The starting design is an 85-residue helical minibinder that lays its second helix across the target, with its first and third helices adding contacts. The target is an excisionase-family DNA binding domain-containing protein from Aurantimonadaceae, or possibly one domain of it.

Target sequence: MRSESVSRGALTVDEFCAWASIGRSKFYNEVNAGRLLVRKLGRKSVVTMTDAQAWLDSLPVLETREAA

Starting binder: SEEERRRLRERFRAEARRGFREEGEEDEAKVEGMARVMADMHMAGLDAIRSEEELDELERDLIMDGMLPAFAEVRRRKLEAIRRQ

A model of the two together, with the target as the first chain:
């Protein structure tokens, strides 16, 4: 890792799905819901590392004591 | 032509809806929204392609999304256009 975390780059759709441990259908659902931002990089669609982290941080916490 | 692009986009959307339904998604509003996003992303990628290598990359993405049938009709034309540039 660089000593300066100025640029974390971006992830392609496949890279983001692998990084986030989700399938592509979930990816499209998150984009459609507005929870995940996708940007154009010329011919490719990418998720910037900033937006990927923001999405990860927005995920709900599992509630382990919720009764049925 | 613009009409051909519109028809291809609609085919991408239709195939995407079918795929999401086959995966078990029952909320039709979600199916429609997800399909719109997927189709728009693939159409933008197709519009931007300049080389055979990039066309092959897009094809791989389409295979992963289960949309190869919709793409097959346009692949030959796009390849010919690339080779004429």
């Amino acid at each position: 890792m660089r000593s300066e975390s100025v640029s974390r780059g971006a992830l392609t759709v496949d890279e983001f799905c692998a990084w986030a441990s989700i399938g592509r259908s979930k990816f499209y659902n998150e984009v459609n819901a507005g929870r995940l931002l996708v940007r154009k990089l010329g011919r490719k669609s990418v998720v910037t590392m900033t937006d990927a982290q923001a999405w990860l941080d927005s995920l709900p916490v599992l509630e382990t004591r919720e009764a049925a | 032509s613009e009409e051909e692009r519109r028809r291809l986009r609609e085919r991408f959307r239709a195939e995407a809806r079918r795929g999401f339904r086959e995966e078990g998604e029952e909320d039709e509003a979600k199916v429609e929204g997800m399909a719109r996003v997927m189709a728009d992303m693939h159409m933008a990628g197709l519009d931007a392609i300049r080389s055979e290598e990039e066309l092959d990359e897009l094809e791989r993405d389409l295979i992963m999304d289960g949309m190869l049938p919709a793409f097959a009709e346009v692949r030959r034309r796009k390849l010919e256009a690339i080779r004429r540039q």

Nothing here was measured; every structure and outcome is a computed prediction.

Binder Phe20, Met34, Val37, Met38 and Met41 gather around target Tyr28, while binder Glu54 and Asp65 form salt bridges with target Arg43 and Arg24, respectively. All substitutions are in the binder, and each round builds on the running best, initially this design.

Round 1 tries E23S. In the binder's first helix, Glu23 hydrogen-bonds to target Ser25. Would you expect E23S to loosen the binder's hold?

Result: No, the predicted hold is about the same, and the starting design stays. Serine only grazes target Ser25, suggesting the hydrogen bond adds little.

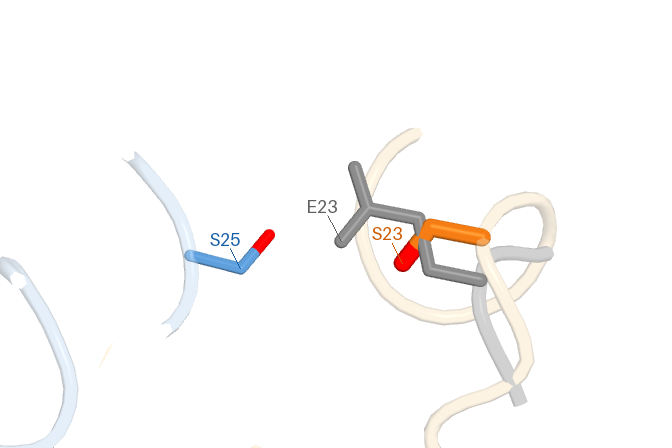
E23S beside target Ser25, with the old side chain gray, the new one orange and target residues blue. Only one of the repeated predictions is pictured each time, with dashes for its possible hydrogen bonds; some don't hold up in repeat predictions, and the text doesn't count them.

Round 2 tries G33S. In the second helix, binder Gly33 just brushes target Asn32. With this one difference, would predicted binding remain the same?

Result: No, it would fall sharply. The binder has no reliable placement, perhaps because even a small side chain crowds this spot.

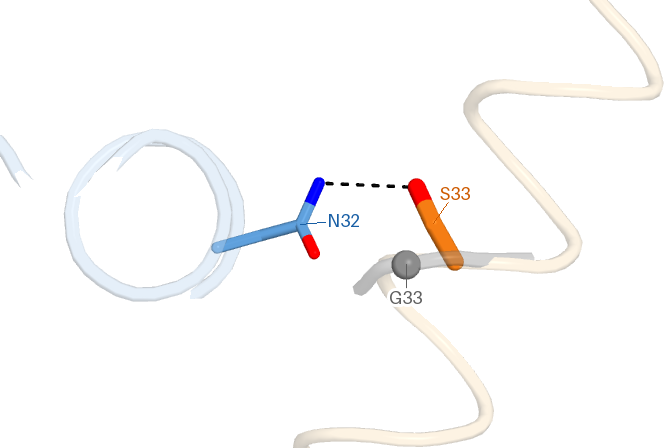
G33S beside target Asn32.

Round 3 tries A48D. Late in the second helix, binder Ala48 rests against target Arg43. Is the variant predicted to bind more strongly or more weakly than the running best?

Result: More strongly, and A48D is carried forward. Aspartate hardly reaches target Arg43, so direct contacts do not explain the gain. Its negative charge may suit the positive patch around target Lys40 and Arg43.

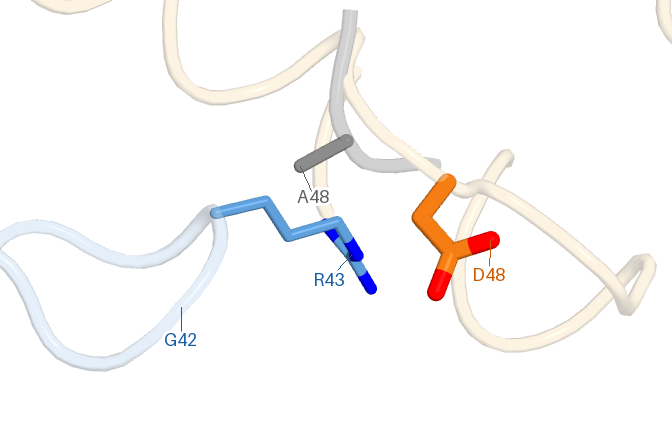
A48D with target Gly42 and Arg43.

Round 4 tries A16L+M64P. Binder Ala16, in the first helix, has no lasting target contact, while loop residue Met64 lies against target Asp14 and Arg24. Would you expect the pair to loosen the hold?

Result: No, the predicted hold tightens, and both join the running best. Leucine makes no lasting contact either, and proline meets target Arg24 and Tyr28. Binder Ala44 now touches target Lys40, and binder Asp48 salt-bridges that lysine and leans on target Arg43. Binder Phe20 leaves target Tyr28, and binder Asp65 loses its salt bridge and its hydrogen bond to that tyrosine. Proline may stiffen the loop in a useful shape, but neither substitution is tested alone.

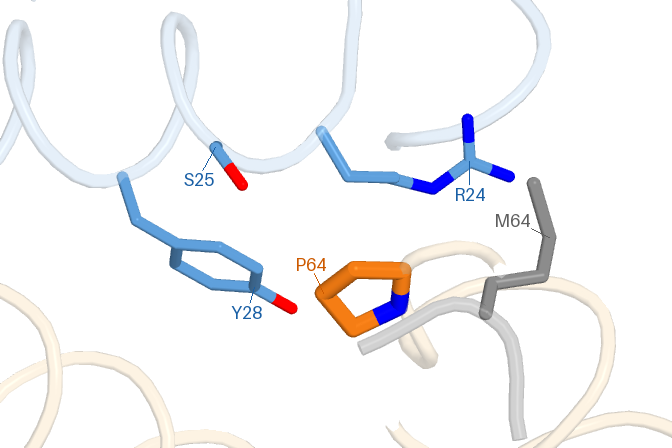
M64P with target Arg24, Ser25 and Tyr28, the old binder overlaid on the new pose.

Round 5 tries M38G+D61N. Binder Met38 sits against target Tyr28. Binder Asp61, in the third helix, touches target Val13, hydrogen-bonds to the backbone of target Val13 and Asp14, and makes a backbone hydrogen bond to target Arg24. With only these differences, would predicted binding remain the same?

Result: No, it would decrease. Glycine scarcely reaches the tyrosine, asparagine loses target Val13, and binder Ala44 and Asp48 let go of target Lys40. Either substitution could be responsible.

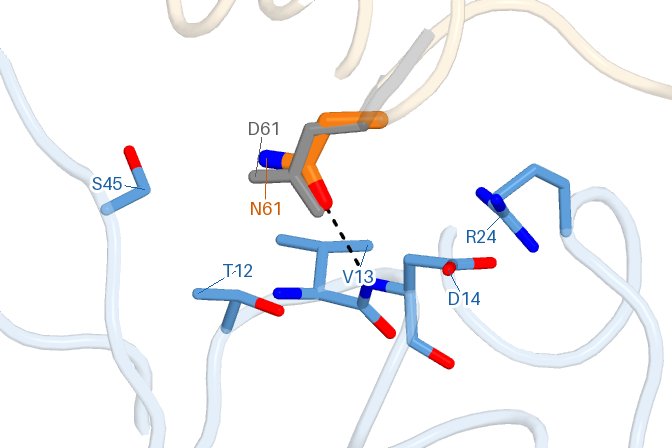
D61N with target Thr12, Val13, Asp14, Arg24 and Ser45.

Round 6 tries G33H, at the glycine that skims target Asn32. Is this variant a stronger or weaker binder in the predictions?

Result: Much weaker, with no dependable modelled placement. As with serine, lack of room is a plausible cause.

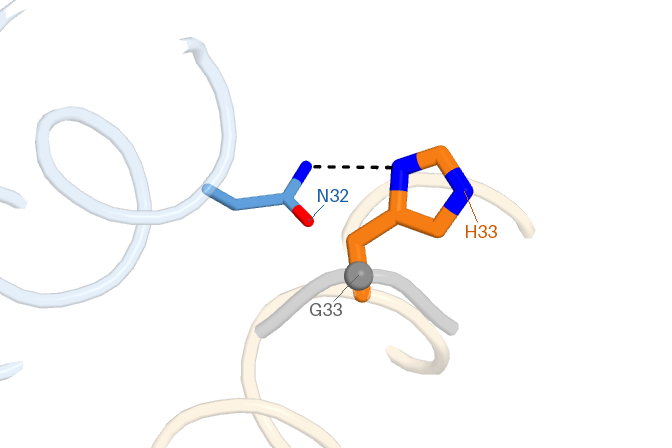
G33H beside target Asn32.

Round 7 tries M38L, replacing a second-helix methionine that contacts target Tyr28. Would you expect it to loosen the hold?

Result: No, the computed hold tightens, and M38L is kept. Leucine contacts the same tyrosine. Being less flexible than methionine and well suited to a helix, it may cover the ring at a smaller cost in lost motion.

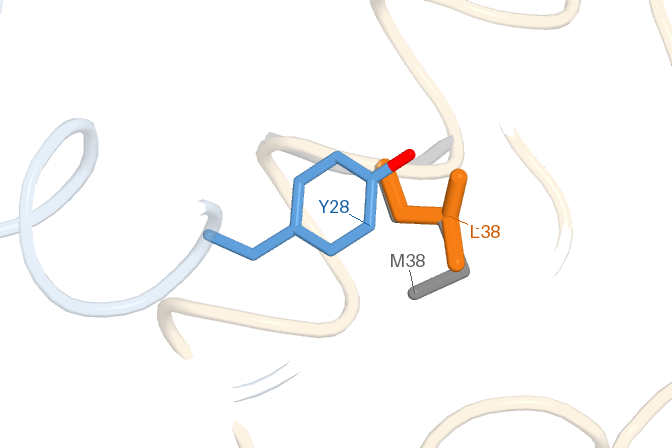
M38L beside target Tyr28.

Round 8 tries L38A+M41A. Binder Leu38 and Met41, a helical turn apart, both press on target Tyr28, and the methionine also meets target Phe27. With both shortened, would predicted binding remain the same?

Result: No, it would drop greatly. Binder Ala38 still touches the tyrosine, but binder Ala41 merely brushes target Ser45. Lost hydrophobic packing is the likely cause, though each substitution's share is unknown.

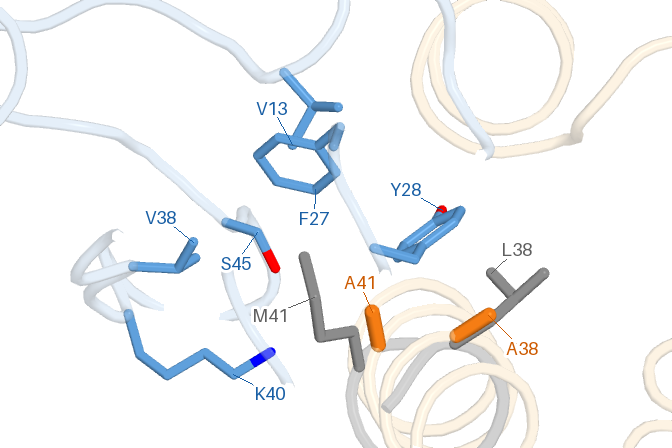
L38A+M41A with target Val13, Phe27, Tyr28, Val38, Lys40 and Ser45.

Round 9 tries G33Q, again at the glycine beside target Asn32. Is the variant predicted to be stronger or weaker than the running best?

Result: Far weaker. Yet glutamine packs against target Asn32 and hydrogen-bonds to it. Binder Asp48 gains target Gly42, while binder Pro64 loses target Tyr28. Making room for a side chain here may disturb the wider fit more than a hydrogen bond can repay.

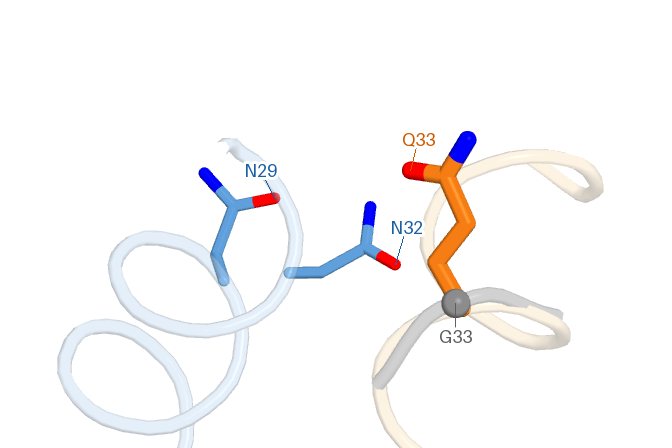
G33Q with target Asn29 and Asn32.

Round 10 tries A29L+L38I in the second helix. Binder Ala29 lightly touches target Asn32, and binder Leu38 rests on target Tyr28. Would you expect this pair to loosen the hold?

Result: Yes, the predicted hold loosens greatly, and no trustworthy complex emerges. The added bulk at binder position 29 or isoleucine's branching near the backbone could be to blame.

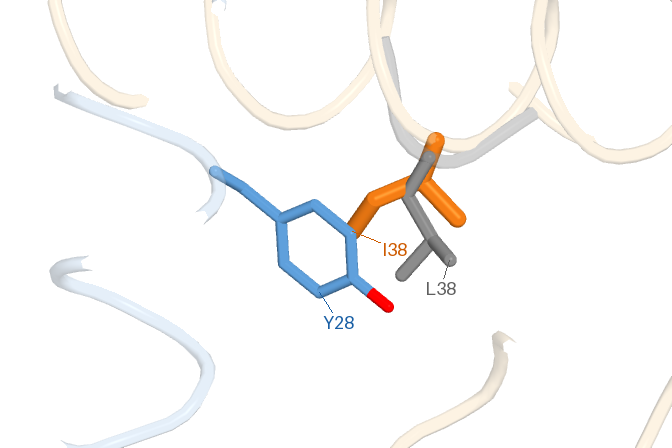
L38I beside target Tyr28.

Round 11 tries E23S+K30E. Binder Glu23 hydrogen-bonds to target Ser25, and binder Lys30, in the second helix, grazes target Asn29. If these were the only differences, would predicted binding remain the same?

Result: Yes, roughly, so neither is kept. Serine makes no lasting contact, and the new glutamate settles against target Asn29. Binder Asp48 gains target Gly42, and binder Pro64 loses target Tyr28. These effects may be small or may cancel.

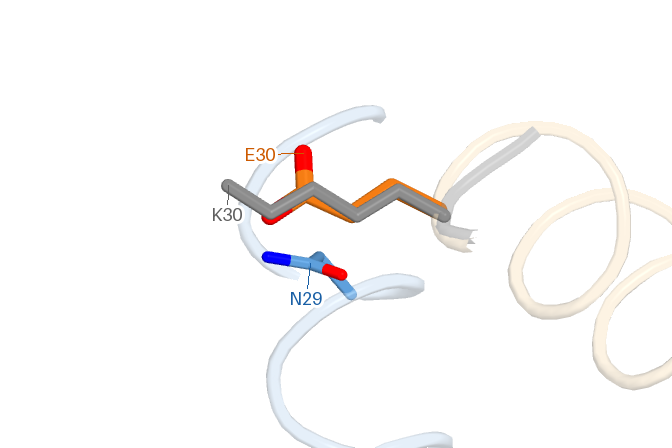
K30E beside target Asn29.

Round 12 tries M41N, at the methionine lying against target Phe27 and Tyr28. Is the variant expected to bind more strongly or more weakly?

Result: Far more weakly in the prediction, with no settled placement. A short polar amide is probably a poor partner for two aromatic rings.

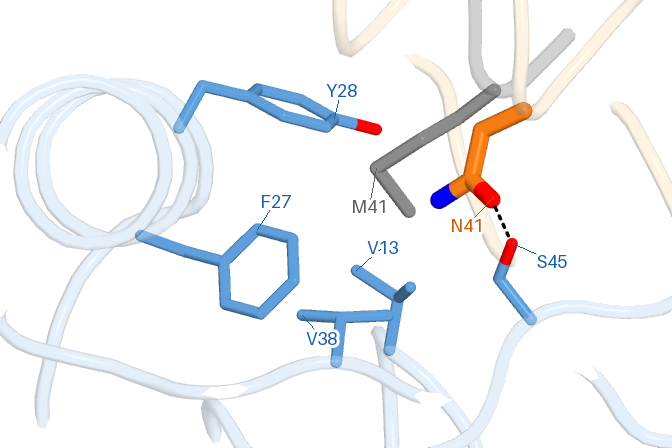
M41N with target Val13, Phe27, Tyr28, Val38 and Ser45.

Round 13 tries G45Y. Binder Gly45, in the second helix, makes glancing contact with target Arg43. Would you expect G45Y to loosen the hold?

Result: Yes, the computed hold loosens severely, and the binder's position becomes uncertain. A bulky ring probably cannot fit where the helix passes this target loop.

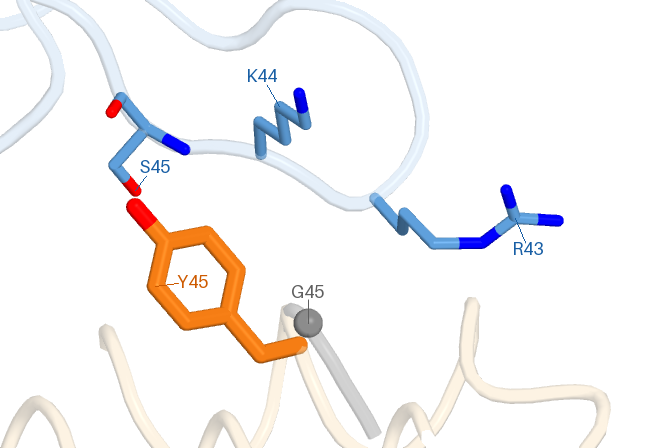
G45Y with target Arg43, Lys44 and Ser45, the variant overlaid on the earlier design's pose.

Round 14 tries K30D, at the lysine that brushes target Asn29. With this difference alone, would predicted binding remain the same?

Result: No, it would fall steeply, leaving no reliable placement. Glutamate is tolerated here alongside E23S, so charge alone seems an unlikely cause. Aspartate's shorter reach and poorer fit to helices may matter more.

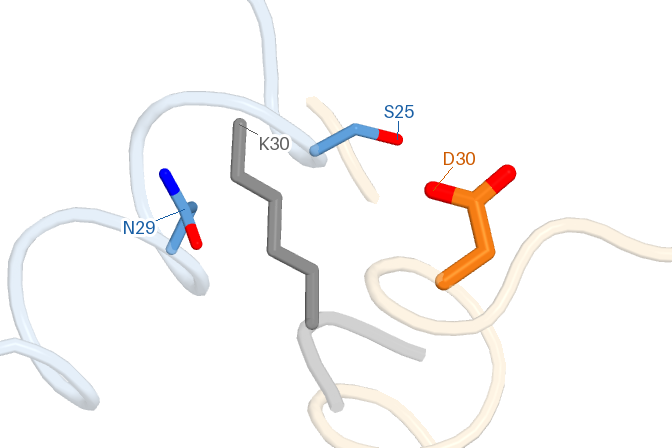
K30D with target Ser25 and Asn29, the variant overlaid on the earlier design's pose.

Round 15 tries R36S. Binder Arg36 reaches from the second helix to hydrogen-bond with target Asn32. Is the variant predicted to be stronger or weaker than the running best?

Result: Weaker. Serine has no lasting target contact, although binder Asp48 gains target Gly42. The arginine's long reach and hydrogen bond appear useful.

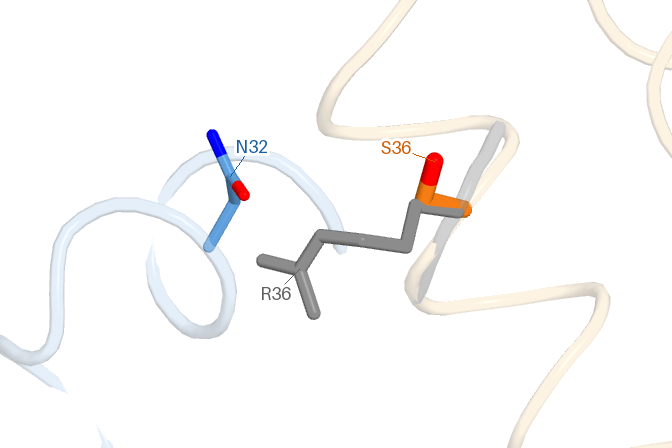
R36S beside target Asn32.

Round 16 tries E23R, reversing the charge of the glutamate that hydrogen-bonds to target Ser25. Would you expect it to loosen the hold?

Result: No, the predicted hold is essentially unchanged, and the running best stays. Arginine keeps the bond. Binder Lys30 and Asp48 gain packing against target Asn29 and Gly42, respectively, while binder Pro64 loses target Tyr28. Charge seems unimportant at this position.

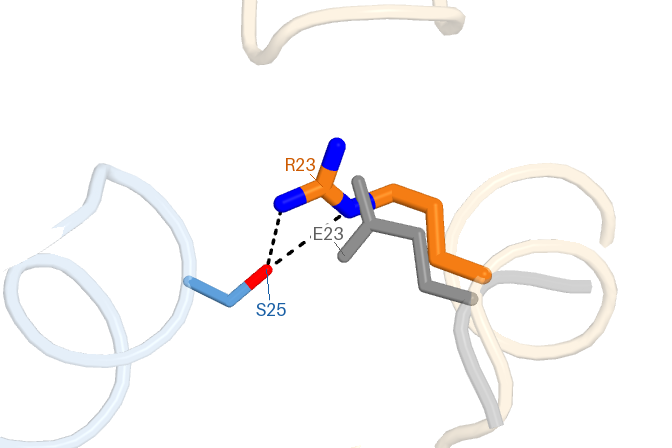
E23R beside target Ser25.

Round 17 tries V37G. Midway along the second helix, binder Val37 nestles against target Val31 and Asn32. Without that side chain, would predicted binding remain the same?

Result: No, it would decrease greatly, with no convincing complex. Glycine probably leaves a gap in the interface and may also destabilize the helix.

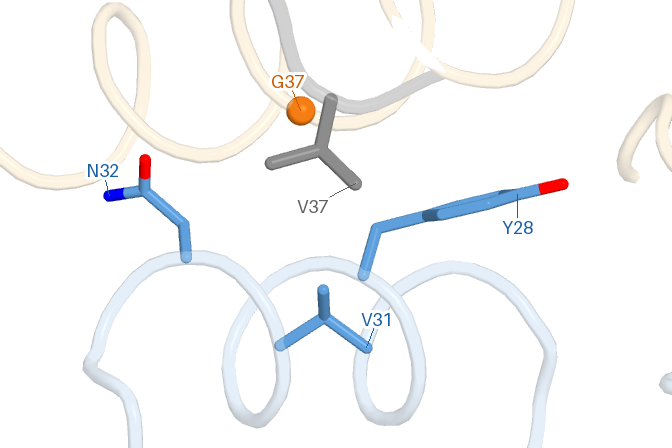
V37G with target Tyr28, Val31 and Asn32.

The best design overall carries A16L+M38L+A48D+M64P. It is predicted to bind far better than the starting design, through a confidently modelled interface.

Final binder: SEEERRRLRERFRAELRRGFREEGEEDEAKVEGMARVLADMHMAGLDDIRSEEELDELERDLIPDGMLPAFAEVRRRKLEAIRRQ

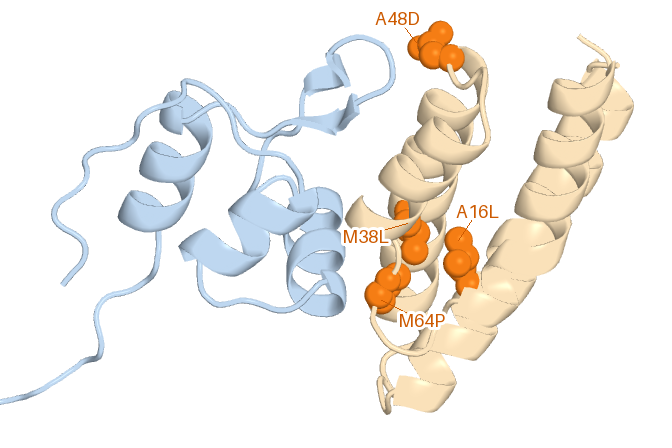
The whole final complex, with the target pale blue, the binder pale orange and side chains that differ from the start as orange spheres.

For this target, the predictions favor a hydrophobic face on the binder's second helix: Val37 against target Val31 and Asn32, Leu38 against target Tyr28, and Met41 against target Phe27 and Tyr28. Around it, they favor a long hydrogen-bond donor at binder position 36 for target Asn32, and aspartate at binder position 48 near target Lys40 and Arg43. Binder Asp61 and Pro64 contact the region around target Val13, Arg24 and Tyr28, though their support comes only from paired substitutions. Binder position 23 accepts glutamate, serine or arginine.

The predictions argue against adding side chains at binder Gly33, putting bulk at binder Gly45, placing aspartate at binder position 30, and shrinking the central hydrophobic side chains or making them polar.